A lone tryptophan, set in a strand between an arginine and a leucine, marks this site on a lipoyl domain-containing protein from Actinomadura. The binder is an antibody Fv, numbered sequentially along each chain, with its residues labelled VH or VL. All structures and binding effects here are computed estimates that await experimental testing.

Target: MESALVPLVVPQLGTAMDEVAVSRWLVQVGDAVRRGDPVVEIEAAKATSELEAPVDGVVTAIHVAEDAEIEVGQLLAEFEDRS

Starting design, the first baseline: VH: QVQLVQSGAEVKKPGSSVKVSCKASGGTSDYSTIGWVRQAPGQGLEWVGSVLPTFDAINYARKFQGRVTITADKSSNIAYMELTSLRFEDTAVYYCARSDLDFKRSGGGSGFHPMEVWGQGTTVTVSS VL: QSALTQPPSASGSPGQSVTISCTGTYNTIGRFDFVSWYQQHAGKVPKLMIFEVSKRPSGVPDRFSGSKSGNTASLTVSGLQAEDEADYYCSSKDTRIQEQVFGGGTKLTVL

A model of the two together, with the target as the first chain:
């Protein structure tokens, strides 16, 4: 049984999801986070949104570089749940 | 309780390298980050880099990128910091410090690594 | 050229309160609660006094308190005692470059 890894995926941000990209990571692998902490800024439809840590835990992987285009459902990062 | 014991003082010539060790002993935590911080004589604290061995997550201050290598041996609980191409301004006390990611006690937060336990420091003197 | 700006010195008499400031930017202080404070007595290793702006590790007396407003964090030492004479450093993470950073330090003198 694998440890409790929790994914962060691109959510549906509105009706049009053309040209969605990671603009900036606010964390790096090994960082401690709390649920609700902003961890990444994404840009969609000329607006910037923050995605939040899904758990209290540790960032274990970041899969997408800054400026990369992304799609709804794409895996962005993984966290080990430490609650 | 956790203790960090560092290797002894070093006297080095410009252009050479130094490797400082930091052995952790005592209590355990679920996840431990070992940070490296230096302090030149009469100066303040300066972050060099860190390692979280469980995930092989290694980060360097950009000032040292290309000259520093931080490693860790989880089986022996020893972390290492090696600094190459030494200059006179690298003369400093080099500290290792440990941050435990115990969310119930520490209150954890994004990108936060409070340095709770410090080694005794390793004096590195660069002189010709 | 410290990433966080602290006054180089502060002083107070026994029993008084002293506040030490630590000024950064939105990306170092304002955006997140990453500020820590370290005490360093002459010839000794640093000791963590405050983390996450205002939290105290076990064993740190409650006369040490922390806060922030905008891009400035503050350490307040109330009921000043002779043993509080030390250097104090603030620390945080610069999220623009993903580095931990320190202030230049403040020498606290107890008169």
């Amino acid at each position: 049984m694998e440890s409790a890894l929790v994914p962060l995926v691109v959510p549906q941000l509105g009706t049009a999801m053309d040209e969605v990209a990671v603009s900036r990571w606010l964390v790096q692998v090994g960082d401690a986070v709390r649920r609700g902490d902003p961890v990444v800024e994404i840009e969609a439809a000329k607006a910037t949104s923050e995605l939040e840590a899904p758990v209290d835990g540790v960032v274990t992987a970041i899969h997408v570089a800054e400026d990369a285009e992304i799609e709804v459902g794409q895996l962005l990062a993984e966290f080990e749940d430490r609650s | 309780q956790v203790q960090l014991v560092q290797s002894g003082a070093e006297v080095k010539k410009p252009g050479s390298s130094v490797k400082v060790s930091c052995k952790a002993s005592g209590g355990t935590s679920d996840y431990s980050t070992i940070g490296w911080v230096r302090q030149a004589p009469g100066q303040g604290l300066e972050w060099v880099g860190s390692v979280l061995p469980t995930f092989d997550a290694i980060n360097y201050a950009r000032k040292f990128q290309g000259r520093v290598t931080i490693t860790a041996d989880k089986s022996s609980n020893i972390a290492y910091m090696e600094l190459t191409s030494l200059r006179f301004e690298d003369t400093a006390v080099y500290y290792c410090a440990r941050s435990d990611l115990d969310f119930k006690r520490s209150g954890g937060g994004s990108g936060f690594h409070p340095m709770e336990v410090w080694g005794q420091g390793t004096t590195v003197t660069v002189s010709s | 050229q410290s990433a966080l700006t602290q006054p180089p010195s502060a002083s107070g008499s026994p029993g008084q309160s002293v506040t030490i400031s630590c000024t950064g930017t939105y990306n170092t202080i304002g955006r997140f609660d990453f500020v820590s404070w370290y005490q360093q007595h002459a010839g000794k290793v640093p000791k963590l006094m405050i983390f996450e702006v205002s939290k105290r590790p076990s064993g740190v007396p409650d006369r040490f308190s922390g806060s922030k407003s905008g891009n400035t964090a503050s350490l307040t030492v109330s009921g000043l005692q002779a043993e509080d004479e030390a250097d104090y450093y603030c620390s945080s993470k610069d999220t623009r470059i993903q580095e931990q950073v320190f202030g230049g330090g403040t020498k606290l003198t107890v008169l």

VH Ser110, in CDR-H3, rests against target Val33 and hydrogen-bonds to Asp37. Following S110P, how does binding compare with the baseline?

Prediction: The mutant binds far better and becomes the baseline. Proline gives up the hydrogen bond and lies against target Val27 and Asp37. Its ring probably stiffens the loop while covering a small nonpolar patch.

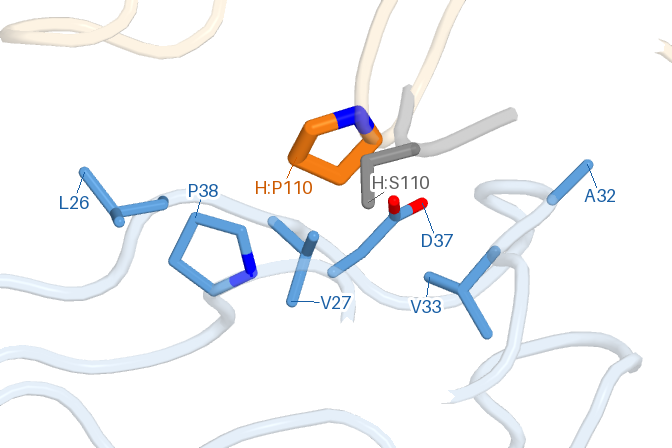
VH S110P is shown with the old side chain gray, the new one orange, and target residues, including Val27, Val33 and Asp37, blue. In every panel, a dashed line is a polar contact in that particular model; the text goes by what most predictions agree on, which may be fewer bonds.

VH Pro110 now contacts target Val27 and Asp37. P110V: keep or toss?

Prediction: Toss; modelled binding worsens greatly. Valine touches both residues and Val33 too, while VL Gln98 loses its bond to the target Leu26 backbone. Nonpolar contact alone seems insufficient, which points to proline's backbone constraint.

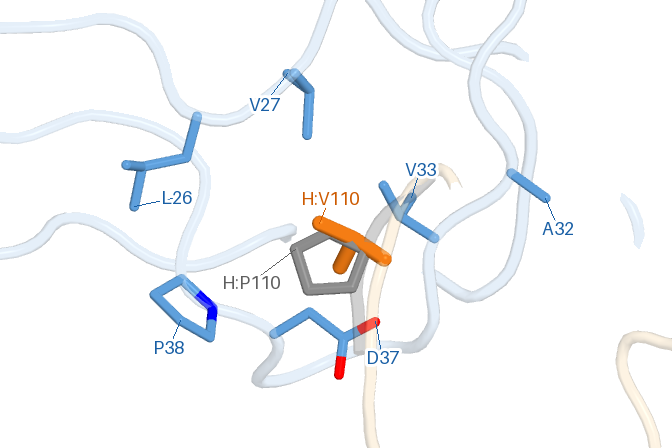
VH P110V is shown near target Val27, Val33 and Asp37.

VH Tyr31, in CDR-H1, lies against target Val58 and Arg82 and hydrogen-bonds to Glu80 and Arg82. What does Y31L do to affinity?

Prediction: There is no discernible effect, and tyrosine stays. Leucine retains only contact with target Arg82, suggesting that a nonpolar side chain there can do without the hydrogen bonds.

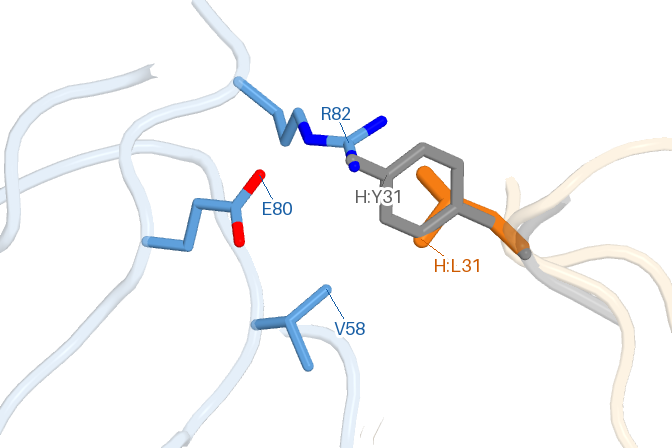
VH Y31L is shown with target Val58, Glu80 and Arg82.

In CDR-H3, VH Leu101 touches target Ala32, and VH Gly111 bonds to it backbone to backbone. In CDR-L3, VL Gln98 hydrogen-bonds to the backbone of target Trp25 and Leu26 and contacts Leu26 and Val27. How does a mutant with VH L101W, VH G111D and VL Q98F compare?

Prediction: It binds far worse and is dropped. Both VH positions keep their contacts, while phenylalanine meets target Leu26, Val27 and Gln28 without hydrogen bonds. Contacts with target Val29, Thr60 and Glu80 are lost elsewhere. Added bulk may shift the binder, though no single substitution can be blamed.

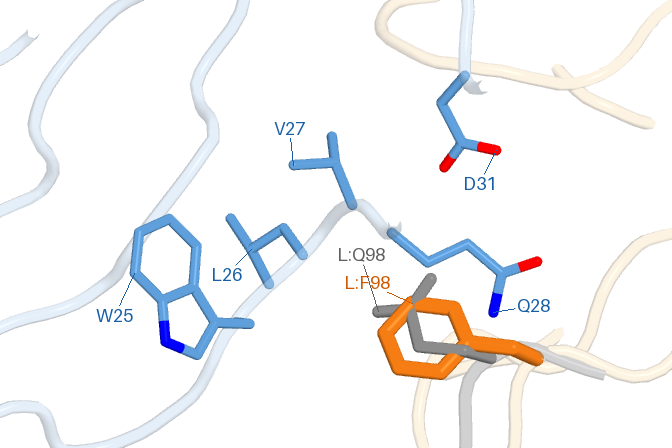
VL Q98F is shown along target Trp25 to Gln28.

VH Asn59, in CDR-H2, hydrogen-bonds to target Gln28. VL Arg31, in CDR-L1, forms salt bridges with target Glu41 and Glu50, touches Leu26 and sits near the like-charged Arg24. VL Gln98 holds the target backbone. VH N59L, VL R31D and VL Q98L: keep or toss?

Prediction: Toss; computed binding is much poorer. No reliable bound arrangement emerges. An aspartate facing two glutamates could be repelled, but that cannot be separated from the removal of two hydrogen-bonding side chains.

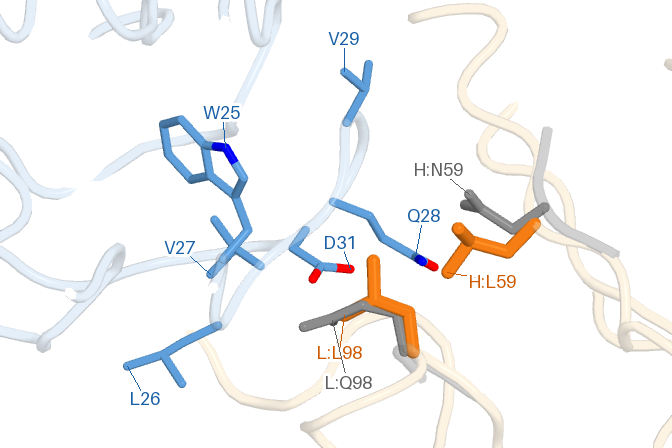
VL Q98L and VH N59L are laid onto the earlier design's pose, beside target Trp25 to Val29.

VL Gln98 still bonds to the backbone of target Trp25 and Leu26. How does Q98W alone affect affinity?

Prediction: Affinity decreases, so the baseline stands. Tryptophan contacts target Trp25, Val27 and Gln28 but makes neither backbone bond. Its broad, rigid ring may fit too poorly to repay that loss.

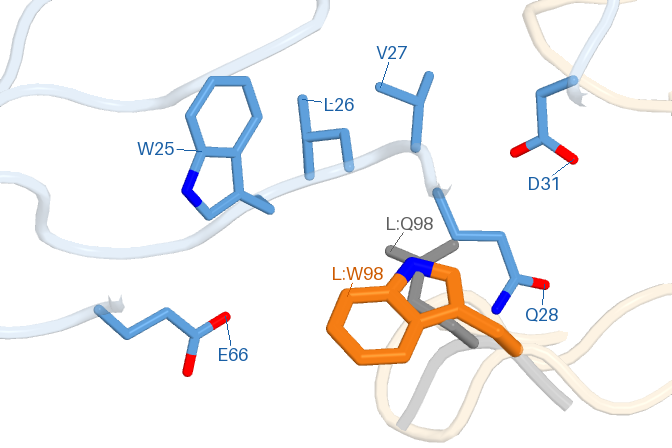
VL Q98W is shown with target Trp25, Val27 and Gln28.

VH Asn59 bonds to target Gln28, while VH Ser106 in CDR-H3 grazes target Arg34 and VL Arg96 in CDR-L3 grazes target Arg24. After VH N59I, VH S106W and VL R96Y, how does binding compare?

Prediction: The mutant binds far worse and is set aside. It cannot be placed on the target with confidence. Losing the bond to target Gln28 may matter, but so may either new aromatic ring.

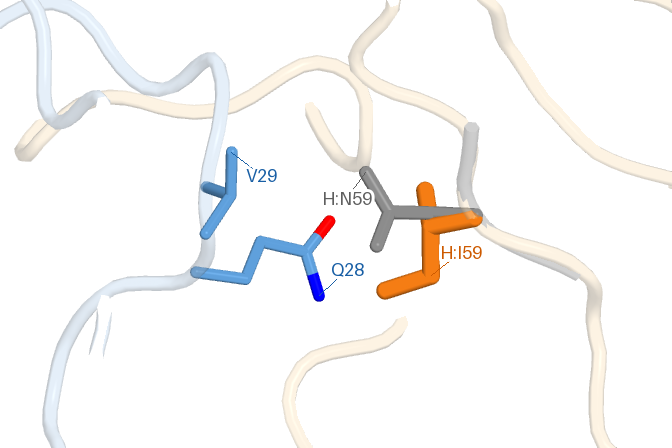
VH N59I is overlaid on the earlier design's pose, next to target Gln28 and Val29.

VH Leu101 touches target Ala32. In CDR-L3, VL Thr95 skims target Arg24, Trp25 and Leu26, near the backbone bonds of VL Gln98. VH L101M, VL T95R and VL Q98N: keep or toss?

Prediction: Toss; expected binding falls sharply. The pose is uncertain, so any reason is tentative. The new arginine may repel target Arg24, and asparagine may be too short to reach the backbone.

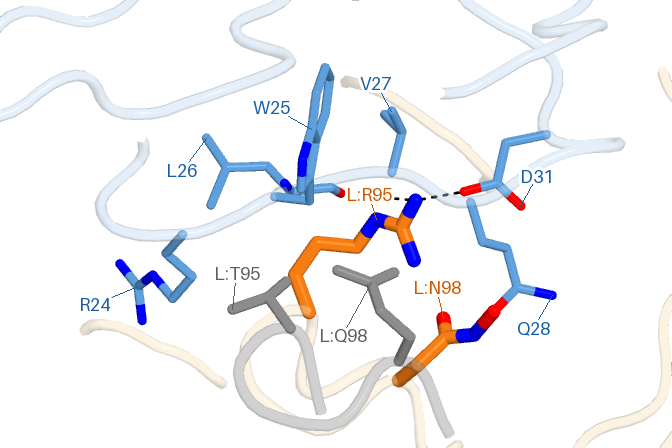
VL Q98N and T95R are shown along target Arg24 to Gln28.

VH Gly109, in CDR-H3, only brushes target Asp37. What is the effect of G109N on affinity?

Prediction: Affinity is about unchanged, and glycine stays. Asparagine is just as peripheral. Elsewhere, hydrogen bonds form to target Arg24, Ala32 and Asp37, while VL Arg31 loses its hold on target Leu26 and Glu41. These shifts may cancel.

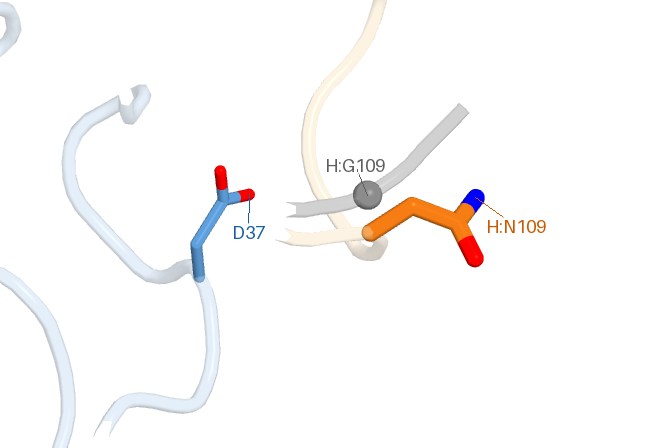
VH G109N is shown beside target Asp37.

Within CDR-H3, VH Leu101 touches target Ala32, VH Lys104 has no lasting target contact, and VH His113 hydrogen-bonds to target Asp31. How does a mutant with L101F, K104P and H113D compare?

Prediction: It binds far worse and is discarded. The model settles on no trustworthy complex. Repulsion between the new aspartate and target Asp31 is plausible, as is distortion of the loop by the other substitutions.

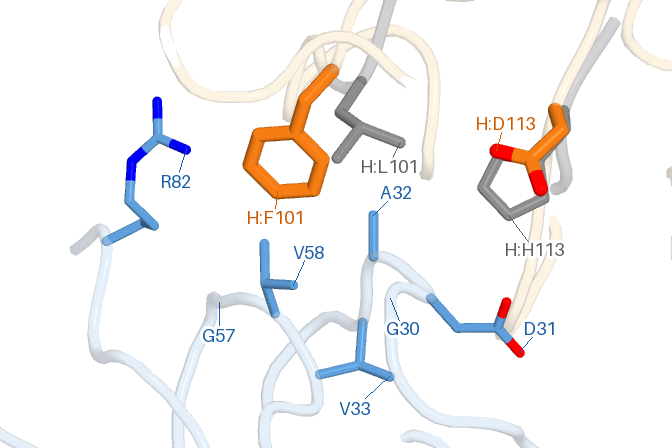
VH L101F and H113D are shown near target Asp31, Ala32 and Val58.

VH Tyr31 engages target Val58, Glu80 and Arg82. Y31E: keep or toss?

Prediction: Toss; modelled binding worsens. Glutamate forms a salt bridge with target Arg82 but loses the other contacts. Since leucine is tolerated, the likely trouble is negative charge near target Glu80, or the cost of shielding that charge from water.

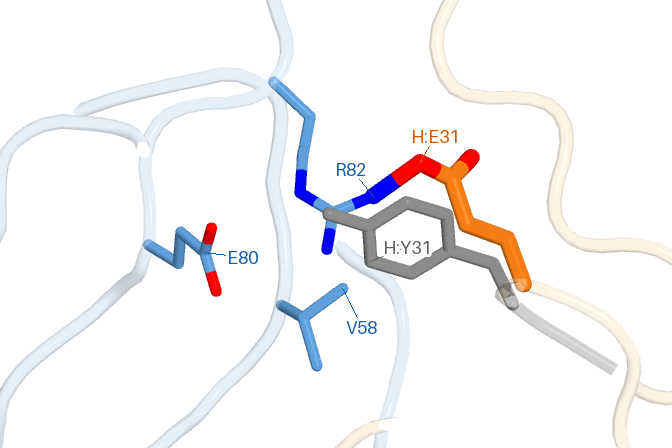
VH Y31E is shown with target Val58, Glu80 and Arg82.

VH Pro110 sits against target Val27 and Asp37. What does P110K do to affinity?

Prediction: Affinity drops steeply, so proline remains. Lysine forms no salt bridge with target Asp37 and merely grazes Ala32, while hydrogen bonds to target Arg34 and Arg82 disappear elsewhere. As with serine and valine, the loop probably lacks the shape that proline imposes.

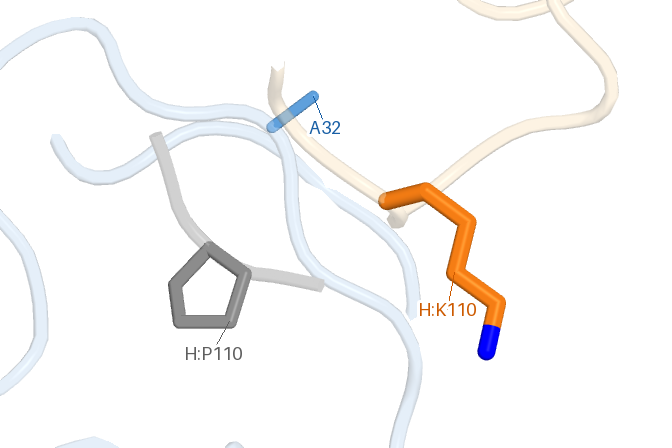
VH P110K is shown near target Ala32, with the old binder laid onto the new pose.

VH Gly111 pairs its backbone with that of target Ala32. Following G111E, how does binding compare?

Prediction: The mutant binds far worse, and glycine is retained. The backbone bond survives and glutamate leans on target Ala32, but VL Gln98 and VH Asn59 lose contacts along target Leu26 to Gln28. Making room for a side chain, particularly an acidic one near target Asp31, may unsettle the interface.

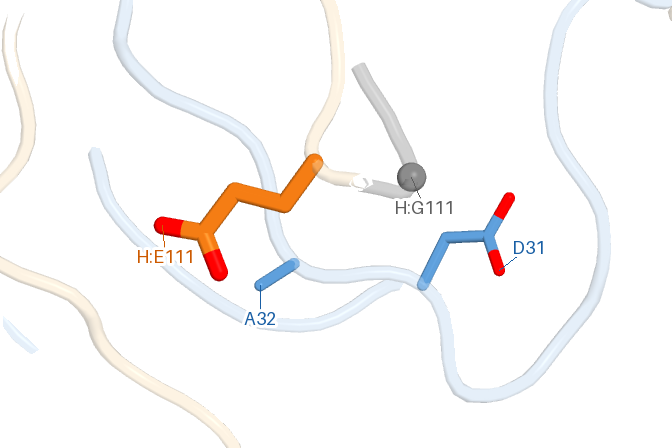
VH G111E is shown with target Asp31 and Ala32.

VH Ser106 makes only glancing contact with target Arg34. S106T: keep or toss?

Prediction: Keep; computed binding improves, and this mutant becomes the baseline. Threonine still only grazes target Arg34. VH His113 gains contact with target Asp31, and VH Tyr31 leaves target Val58. The contacts do not readily explain the gain, though the branched side chain might steady the loop.

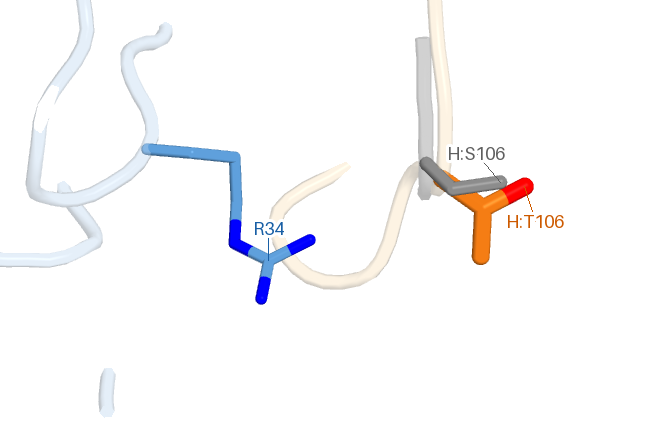
VH S106T is shown beside target Arg34.

VL Thr95 skims target Arg24 to Leu26, and VL Arg96 brushes target Arg24. VL Gln98 bonds to the backbone of target Trp25 and Leu26 and contacts Leu26 to Gln28. How do T95V, R96D and Q98L together affect affinity?

Prediction: Affinity increases, and all three are kept. Valine meets target Leu26, aspartate forms a salt bridge with Arg24, and leucine lies along Trp25 to Gln28. Nonpolar contact and complementary charge together seem to outweigh the lost backbone bonds. Q98L also appears in a much poorer mutant, so the credit belongs to the combination.

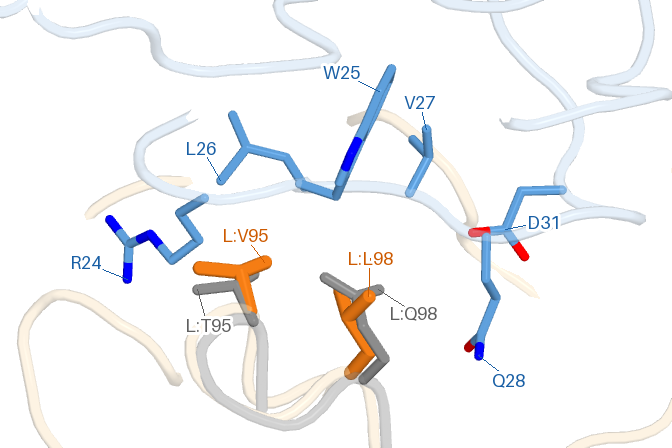
VL Q98L and T95V are shown along target Arg24 to Gln28.

The best design carries VH S106T and S110P with VL T95V, R96D and Q98L. It is predicted to bind far better than the start, with a confidently modelled interface.

Final design: VH: QVQLVQSGAEVKKPGSSVKVSCKASGGTSDYSTIGWVRQAPGQGLEWVGSVLPTFDAINYARKFQGRVTITADKSSNIAYMELTSLRFEDTAVYYCARSDLDFKRTGGGPGFHPMEVWGQGTTVTVSS VL: QSALTQPPSASGSPGQSVTISCTGTYNTIGRFDFVSWYQQHAGKVPKLMIFEVSKRPSGVPDRFSGSKSGNTASLTVSGLQAEDEADYYCSSKDVDILEQVFGGGTKLTVL

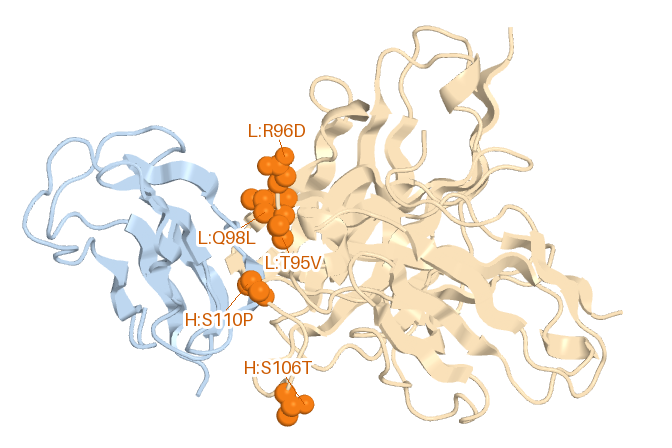
The whole final complex is shown with the target pale blue, the binder pale orange, and side chains that differ from the start as orange spheres.

For this target, the predictions favor a CDR-H3 with proline at VH 110 against target Val27 and Asp37, glycine at VH 111 along the Ala32 backbone, and threonine at VH 106. In CDR-L3 they favor, as a set, aliphatic side chains at VL 95 and 98 around target Leu26 and an acid at VL 96 facing target Arg24. VH 31 accepts tyrosine or leucine against target Arg82.

VH Phe55 and Phe103 cover target Val58, and VL Lys93 pairs with target Asp31, though none of these is varied. VH Asn59, Leu101 and His113 and VL Arg31 change only in unfavorable combinations, so retaining them is prudent, with their individual worth unproven. The predictions argue against replacing the proline, placing glutamate at VH 31 or 111, and putting tryptophan at VL 98.